# Side-chain swaps in a nanobody against a 4'-phosphopantetheinyl transferase domain-containing protein

The target was a 4'-phosphopantetheinyl transferase domain-containing protein from Lachnospiraceae.

Target sequence: MGQAIRIYYAFCPQKAGTPGAYLTYQRKLADKILNHGFENMFQIGFDREKISKGKNGKPYWAGEGEIGFNVSNTNGLVACGISVRKKYGGFEIGVDAEKPRKVRMPVLRKCCSPEEISYILNGQAGSIEEIRGTEGGDGVGFKGIVELGEEGRQRFSQIWTLKESYIKMTGEGLAFPLQQVNFRIGKKIDGGFNITCSQPAFFAQRMVGGYWISVCANGQAEVVWKELSVDSLS

Starting nanobody, numbered sequentially along the chain: QVQLVESGGGLVQAGDSLRLSCAASGRTSSFREMGWFRQAPGKERERVASIKPVIGFTDYADSVKGRFTISRDNAKRTLYLQMNTLKPEDTAVYYCAASDYSDDWYWGQGTQVTVSS

Every structure and outcome here was a computed prediction, not a laboratory measurement.

Candidate 1. Arginine in place of Ser102, in CDR3, seemed to hurt predicted binding. The serine had hydrogen-bonded to target Lys53 and rested against target Pro59, whereas the new binder could not be placed reliably. A long, positive side chain may have been a poor fit beside that lysine. The starting design was kept.

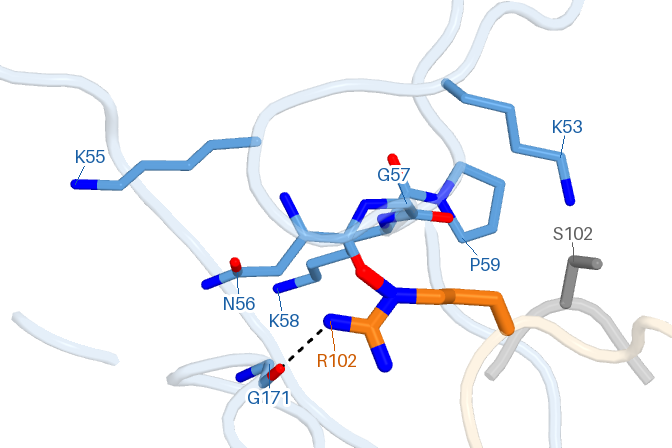
Arginine (orange) in place of binder Ser102 (gray), with target residues including Lys53, Gly57 and Pro59 in blue. Here and below, any dashes link polar atoms that lie close in one sampled model; the description keeps to bonds found in a majority of the models.

Candidate 2. Compared with the best design so far, isoleucine in place of Lys52, in CDR2, gave stronger predicted binding. The lysine had only grazed target Glu98; the isoleucine lightly touched target Trp160 and Leu174, nonpolar neighbors that probably suited an uncharged side chain. Elsewhere, binder Tyr101 gained a hydrogen bond to target Glu164, and binder Arg32 no longer sat near the like charge of target Lys168, although binder Asp103 lost hold of target Asn73. The swap was carried forward.

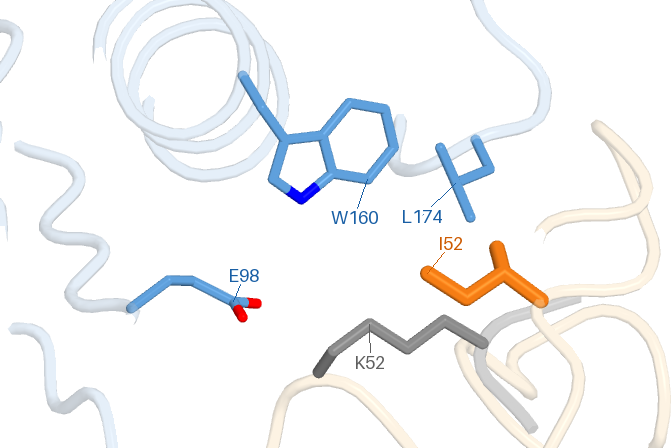
Isoleucine in place of binder Lys52, with target Glu98, Trp160 and Leu174.

Candidate 3. When it came to histidine in place of Ser102, in CDR3, predicted binding got worse. The serine had nestled against target Lys53 and hydrogen-bonded to it, but histidine yielded no dependable arrangement to inspect. Since histidine is mostly neutral, size now seemed a likelier problem here than charge alone. The serine stayed.

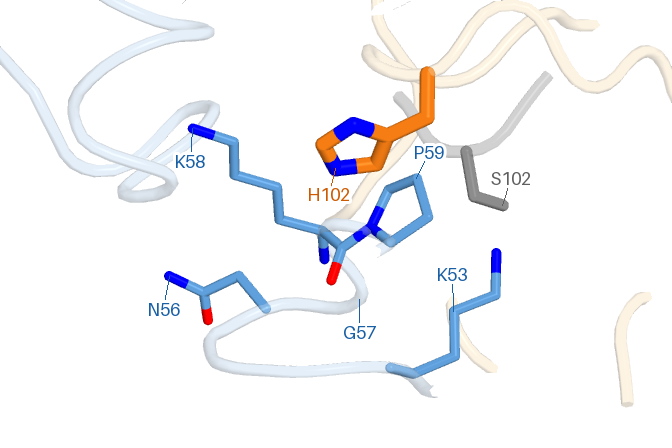
Histidine in place of binder Ser102, with target Lys53, Gly57 and Pro59.

Candidate 4. Leucines in place of Phe31, in CDR1, and Phe57, in CDR2, seemed to help predicted binding. Neither residue at position 31 made steady contact. Phe57 had lain against target Arg101 and Phe156, and Leu57 kept both while also reaching target Val103 and Val107. A branched side chain may have fitted this largely hydrophobic patch better than a flat ring, though neither swap was tested alone. Both were kept.

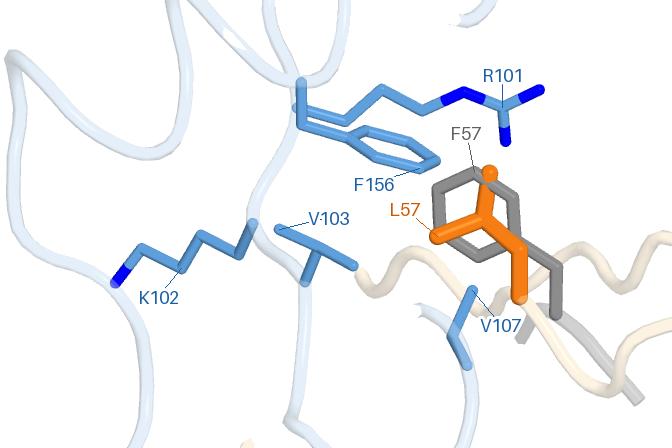
Leucine in place of binder Phe57, with target Arg101, Val103, Val107 and Phe156.

Candidate 5. Against the best design so far, asparagine in place of Tyr101, in CDR3, was predicted to bind more weakly. The tyrosine had hydrogen-bonded to target Glu164 and lain across target Lys168, Gly173 and Leu174. With asparagine the binder shifted, leaving the new residue skimming target Arg101 and Lys102 and costing binder Arg32 a salt bridge to target Glu98. The short amide apparently could not replace the ring's surface or the hydroxyl's reach, and the swap was dropped.

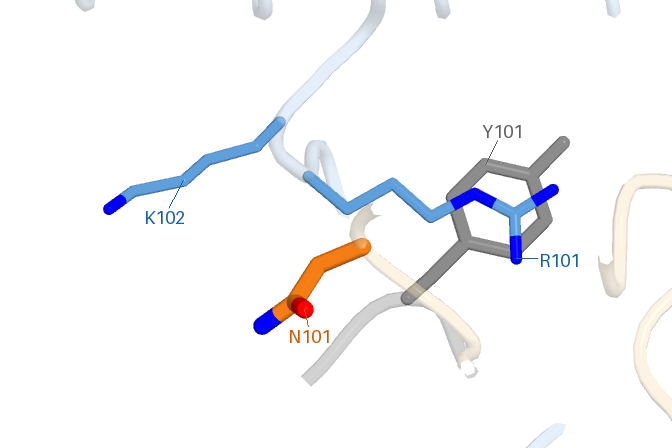
Asparagine in place of binder Tyr101, with the old binder overlaid on the new pose, beside target Arg101 and Lys102.

Candidate 6. With tyrosine in place of Ile52 and aspartate in place of Leu57, in CDR2, plus glutamate in place of Ser102, in CDR3, predicted binding got far worse. Previously, Ile52 had touched target Trp160, Leu57 the patch around target Val103, and Ser102 target Lys53 and Pro59. No trustworthy placement emerged for the new binder. Putting a charge on a hydrophobic patch was one plausible cost, and crowding at positions 52 and 102 another, but the effects could not be separated. None was kept.

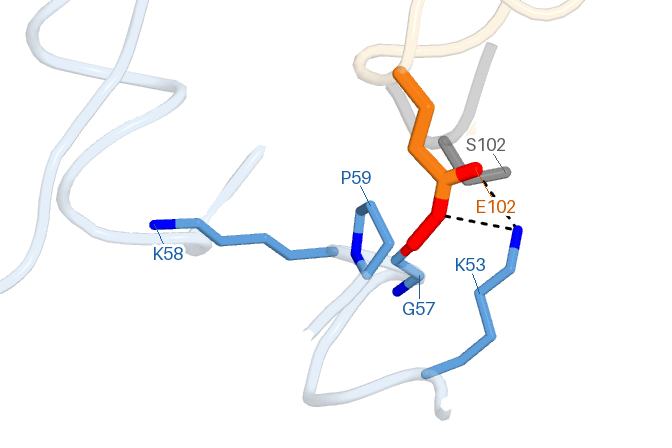
Glutamate in place of binder Ser102, with target Lys53, Gly57, Lys58 and Pro59.

Candidate 7. Tyrosine in place of Asp59, in CDR2, together with leucine in place of Ser102, in CDR3, seemed to hurt predicted binding badly. Asp59 had leaned on target Arg101, which the tyrosine hardly reached. Leu102 pressed against target Lys53, Gly57, Lys58 and Pro59, but lacked serine's hydrogen bond to that first lysine. The wider contact seemingly did not repay what was lost, although either swap could have been responsible. Both were discarded.

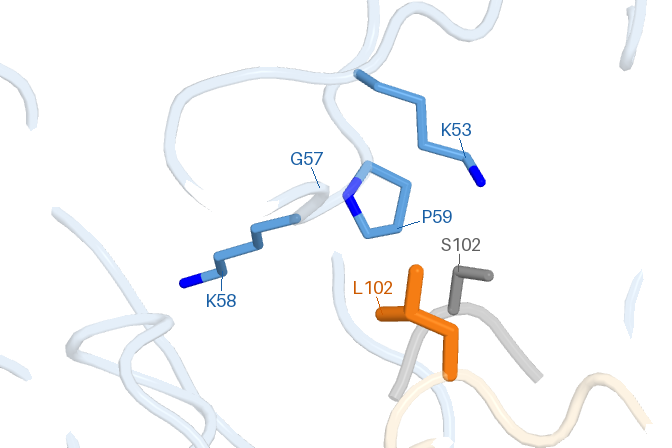
Leucine in place of binder Ser102, with target Lys53, Gly57, Lys58 and Pro59.

Candidate 8. Relative to the best design so far, lysine in place of Ser99 and glutamate in place of Asp103, both in CDR3, gave stronger modelled binding. Ser99 had lacked a steady partner, whereas Lys99 hydrogen-bonded to the backbone of target Asn73. Asp103 had touched only target Val71; Glu103 extended along target Val71, Ser72 and Asn73, bonded to the same backbone and formed a salt bridge with target Lys168. Binder Arg32 also gained a salt bridge to target Asp96. Longer side chains probably brought these polar partners within reach, and the pair was carried forward.

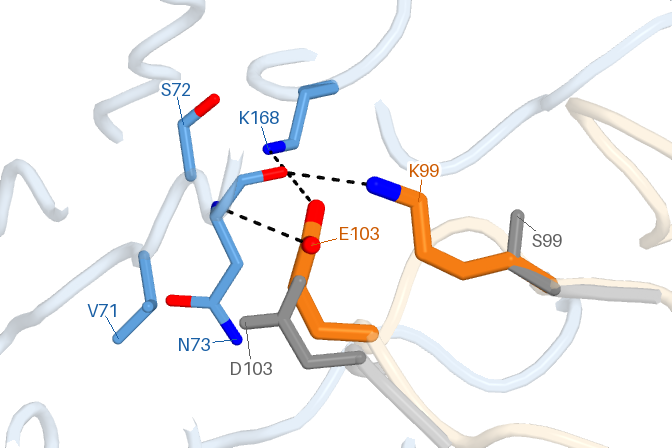
Lysine in place of binder Ser99 and glutamate in place of binder Asp103, with target Val71, Ser72, Asn73 and Lys168.

Candidate 9. As for leucine in place of Ser29, in CDR1, predicted binding got worse. The serine had merely brushed target Leu174, while the leucine formed a hydrogen bond with it, backbone to backbone. That apparent gain did not explain the result. The swap was set aside.

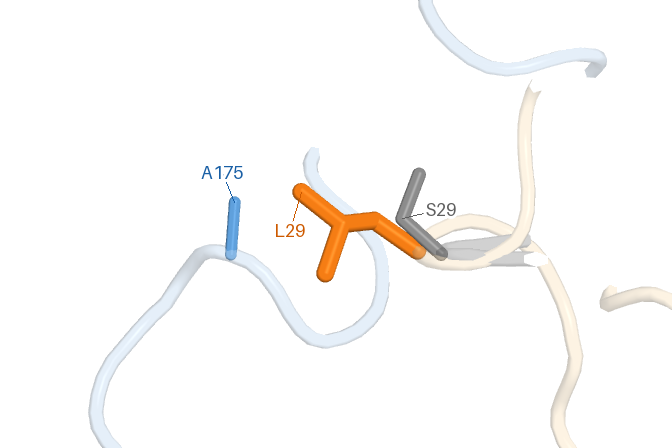
Leucine in place of binder Ser29, with target Ala175.

Candidate 10. Leucine in place of Ser29, in CDR1, with valine in place of Pro53 and arginine in place of Val54, in CDR2, seemed to help predicted binding. Leu29 made its backbone bond to target Leu174 and now also lay against it, as did Val53, where proline had made no steady contact. Arg54 kept valine's contacts with target Leu174 and Leu178, added target Ile167, and hydrogen-bonded to the backbone of target Gly173 and Phe176. Arginine's nonpolar stem and polar tip plausibly suited this mix of hydrophobic side chains and exposed backbone. Since Leu29 alone had hurt, the gain apparently needed one or both CDR2 swaps. All three were kept.

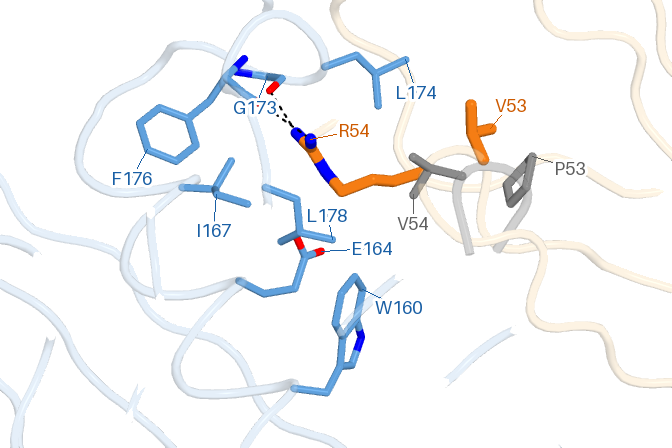
Valine in place of binder Pro53 and arginine in place of binder Val54, with target Ile167, Gly173, Leu174, Phe176 and Leu178.

Candidate 11. Set against the best design so far, methionine in place of Leu29 and phenylalanine in place of Leu31, in CDR1, plus arginine in place of Asp104, in CDR3, gave far weaker predicted binding. Position 29 lost its hold on target Leu174, which position 31 still only grazed. Asp104 had formed salt bridges with target Arg48 and Lys53, while Arg104 found no lasting partner. Reversing the charge beside those basic residues was a likely cost, though it was not isolated. All three swaps were dropped.

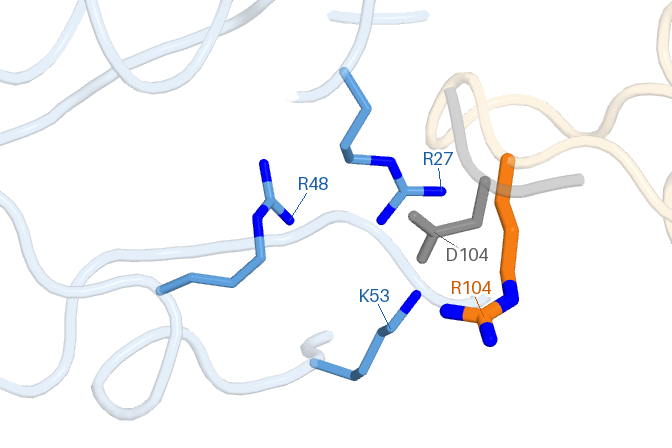
Arginine in place of binder Asp104, with target Arg27, Arg48 and Lys53.

Candidate 12. When it came to glutamate in place of Leu57, in CDR2, and glutamine in place of Asp100, in CDR3, computed binding got worse. Glu57 still touched target Val103 and Val107 and gained a salt bridge to target Arg104, but gave up leucine's contacts with target Arg101 and Phe156. The neutral Gln100 lost aspartate's salt bridge to target Lys53. Either loss may have outweighed the new charge pair, and neither swap was retained.

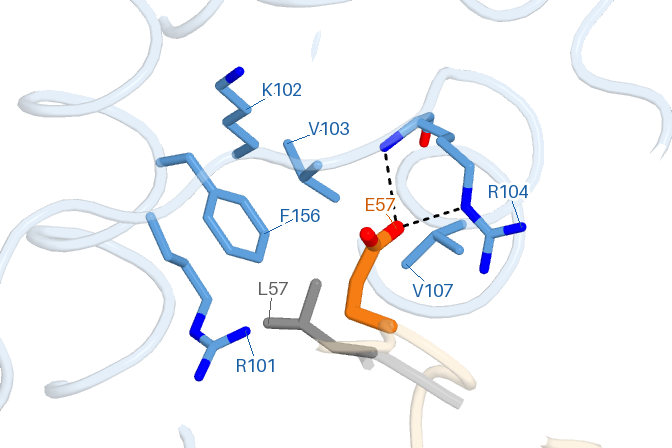
Glutamate in place of binder Leu57, with target Val103, Arg104, Val107 and Phe156.

Candidate 13. Arginine in place of Ser102, in CDR3, tried on the updated design, seemed to hurt predicted binding severely. The serine had been hydrogen-bonding to the backbone of target Gly57 and touching target Pro59. Arginine met that glycine without the bond and brought its positive charge near target Lys53. Farther away, binder Leu29 let go of target Leu174, suggesting that bulk and repulsion here disturbed other loops too. Serine was retained.

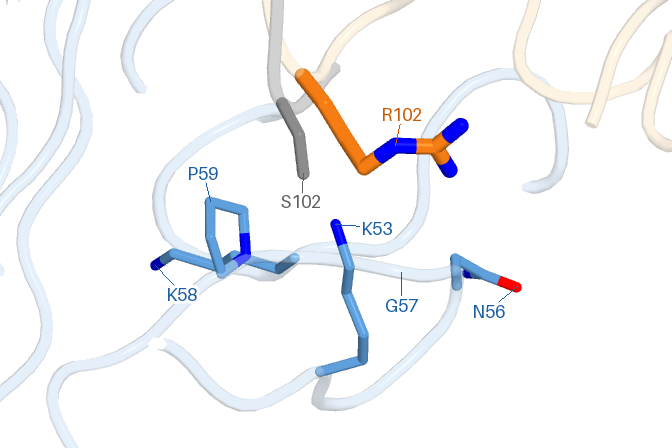
Arginine in place of binder Ser102, with target Lys53, Asn56, Gly57 and Pro59.

Candidate 14. Compared with the best design so far, serine in place of Leu29 and lysine in place of Arg32, in CDR1, plus serine in place of Arg54, in CDR2, gave far weaker predicted binding. Ser29 preserved the backbone bond to target Leu174 but not the packing. Lys32 kept the salt bridge to target Asp96 and traded target Glu164 for Glu98. Ser54 only skimmed the surface around target Leu174 and Leu178, without arginine's bonds to the backbone. The shorter side chains probably left that surface underfilled, though no single swap could be blamed. None was adopted.

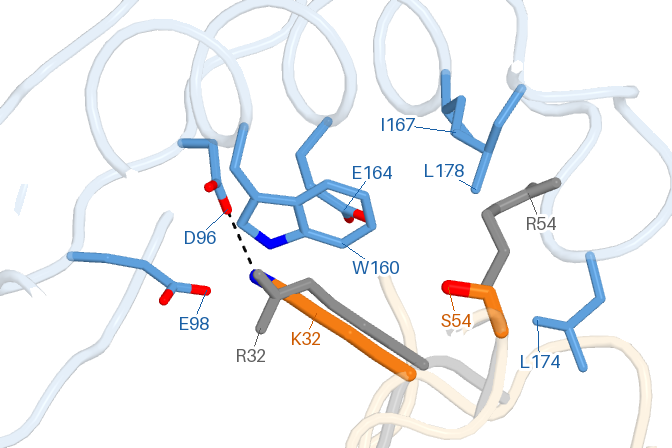
Lysine in place of binder Arg32 and serine in place of binder Arg54, with target Asp96, Glu98, Glu164, Leu174 and Leu178.

Candidate 15. With valine in place of Leu31, in CDR1, predicted binding stayed about where it was. Both side chains made only glancing contact with target Leu174, so shortening this one presumably mattered little. The hydrogen bond from binder Tyr101 to target Glu164 disappeared without evident cost, hinting that the tyrosine's ring mattered more than its hydroxyl. Leu31 stayed.

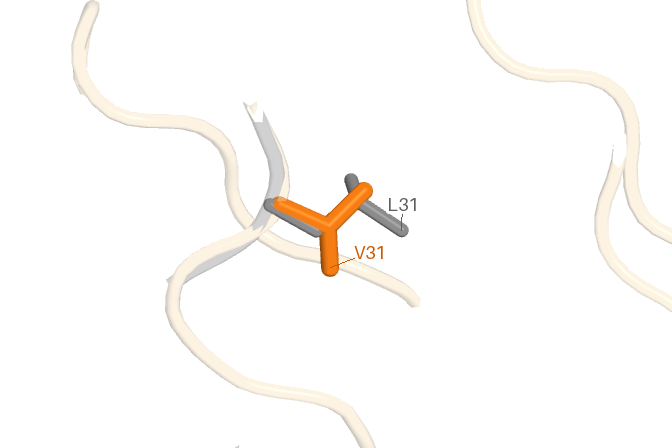
Valine in place of binder Leu31, with no target residue near enough to be drawn.

The best design overall was candidate 10: QVQLVESGGGLVQAGDSLRLSCAASGRTLSLREMGWFRQAPGKERERVASIIVRIGLTDYADSVKGRFTISRDNAKRTLYLQMNTLKPEDTAVYYCAAKDYSEDWYWGQGTQVTVSS

It carried Leu29, Leu31, Ile52, Val53, Arg54, Leu57, Lys99 and Glu103 in place of the starting residues. Its predicted binding was far better than the starting nanobody's, and its interface was modelled with confidence.

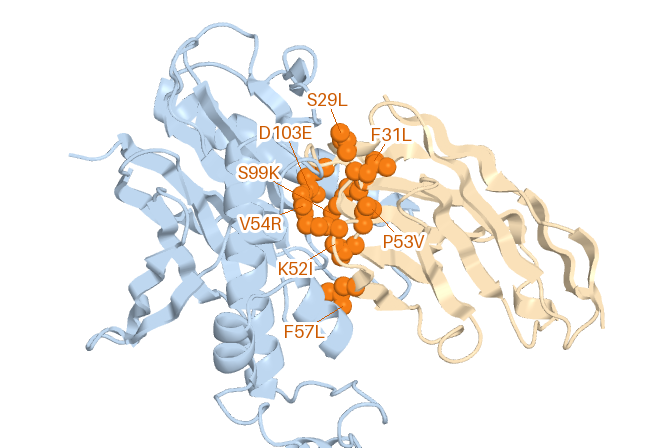
The whole final complex, with the target pale blue, the binder pale orange and the side chains that differ from the start as orange spheres.

Against this target, the predictions favored aliphatic side chains in CDR2: Ile52 on target Trp160, Val53 on target Leu174, and Leu57 on target Val103, Val107 and Phe156. Beside them, a long Arg54 combined hydrophobic contact with hydrogen bonds to the target's backbone. In CDR3 they favored an aromatic Tyr101, a small hydrogen-bonding Ser102, and Lys99 and Glu103 long enough to reach target Asn73. Charges were best kept complementary, with binder Asp100 and Asp104 facing the basic patch around target Lys53, and binder Arg32 facing target Asp96 and Glu164. Many of these preferences rested on grouped swaps.

The predictions most consistently disfavored a larger residue at binder position 102. They also went against asparagine at 101 and leucine at 29 without the accompanying CDR2 swaps, and, in combinations, against an acid at 57, serine at 54, and loss of the negative charge at 100 or 104.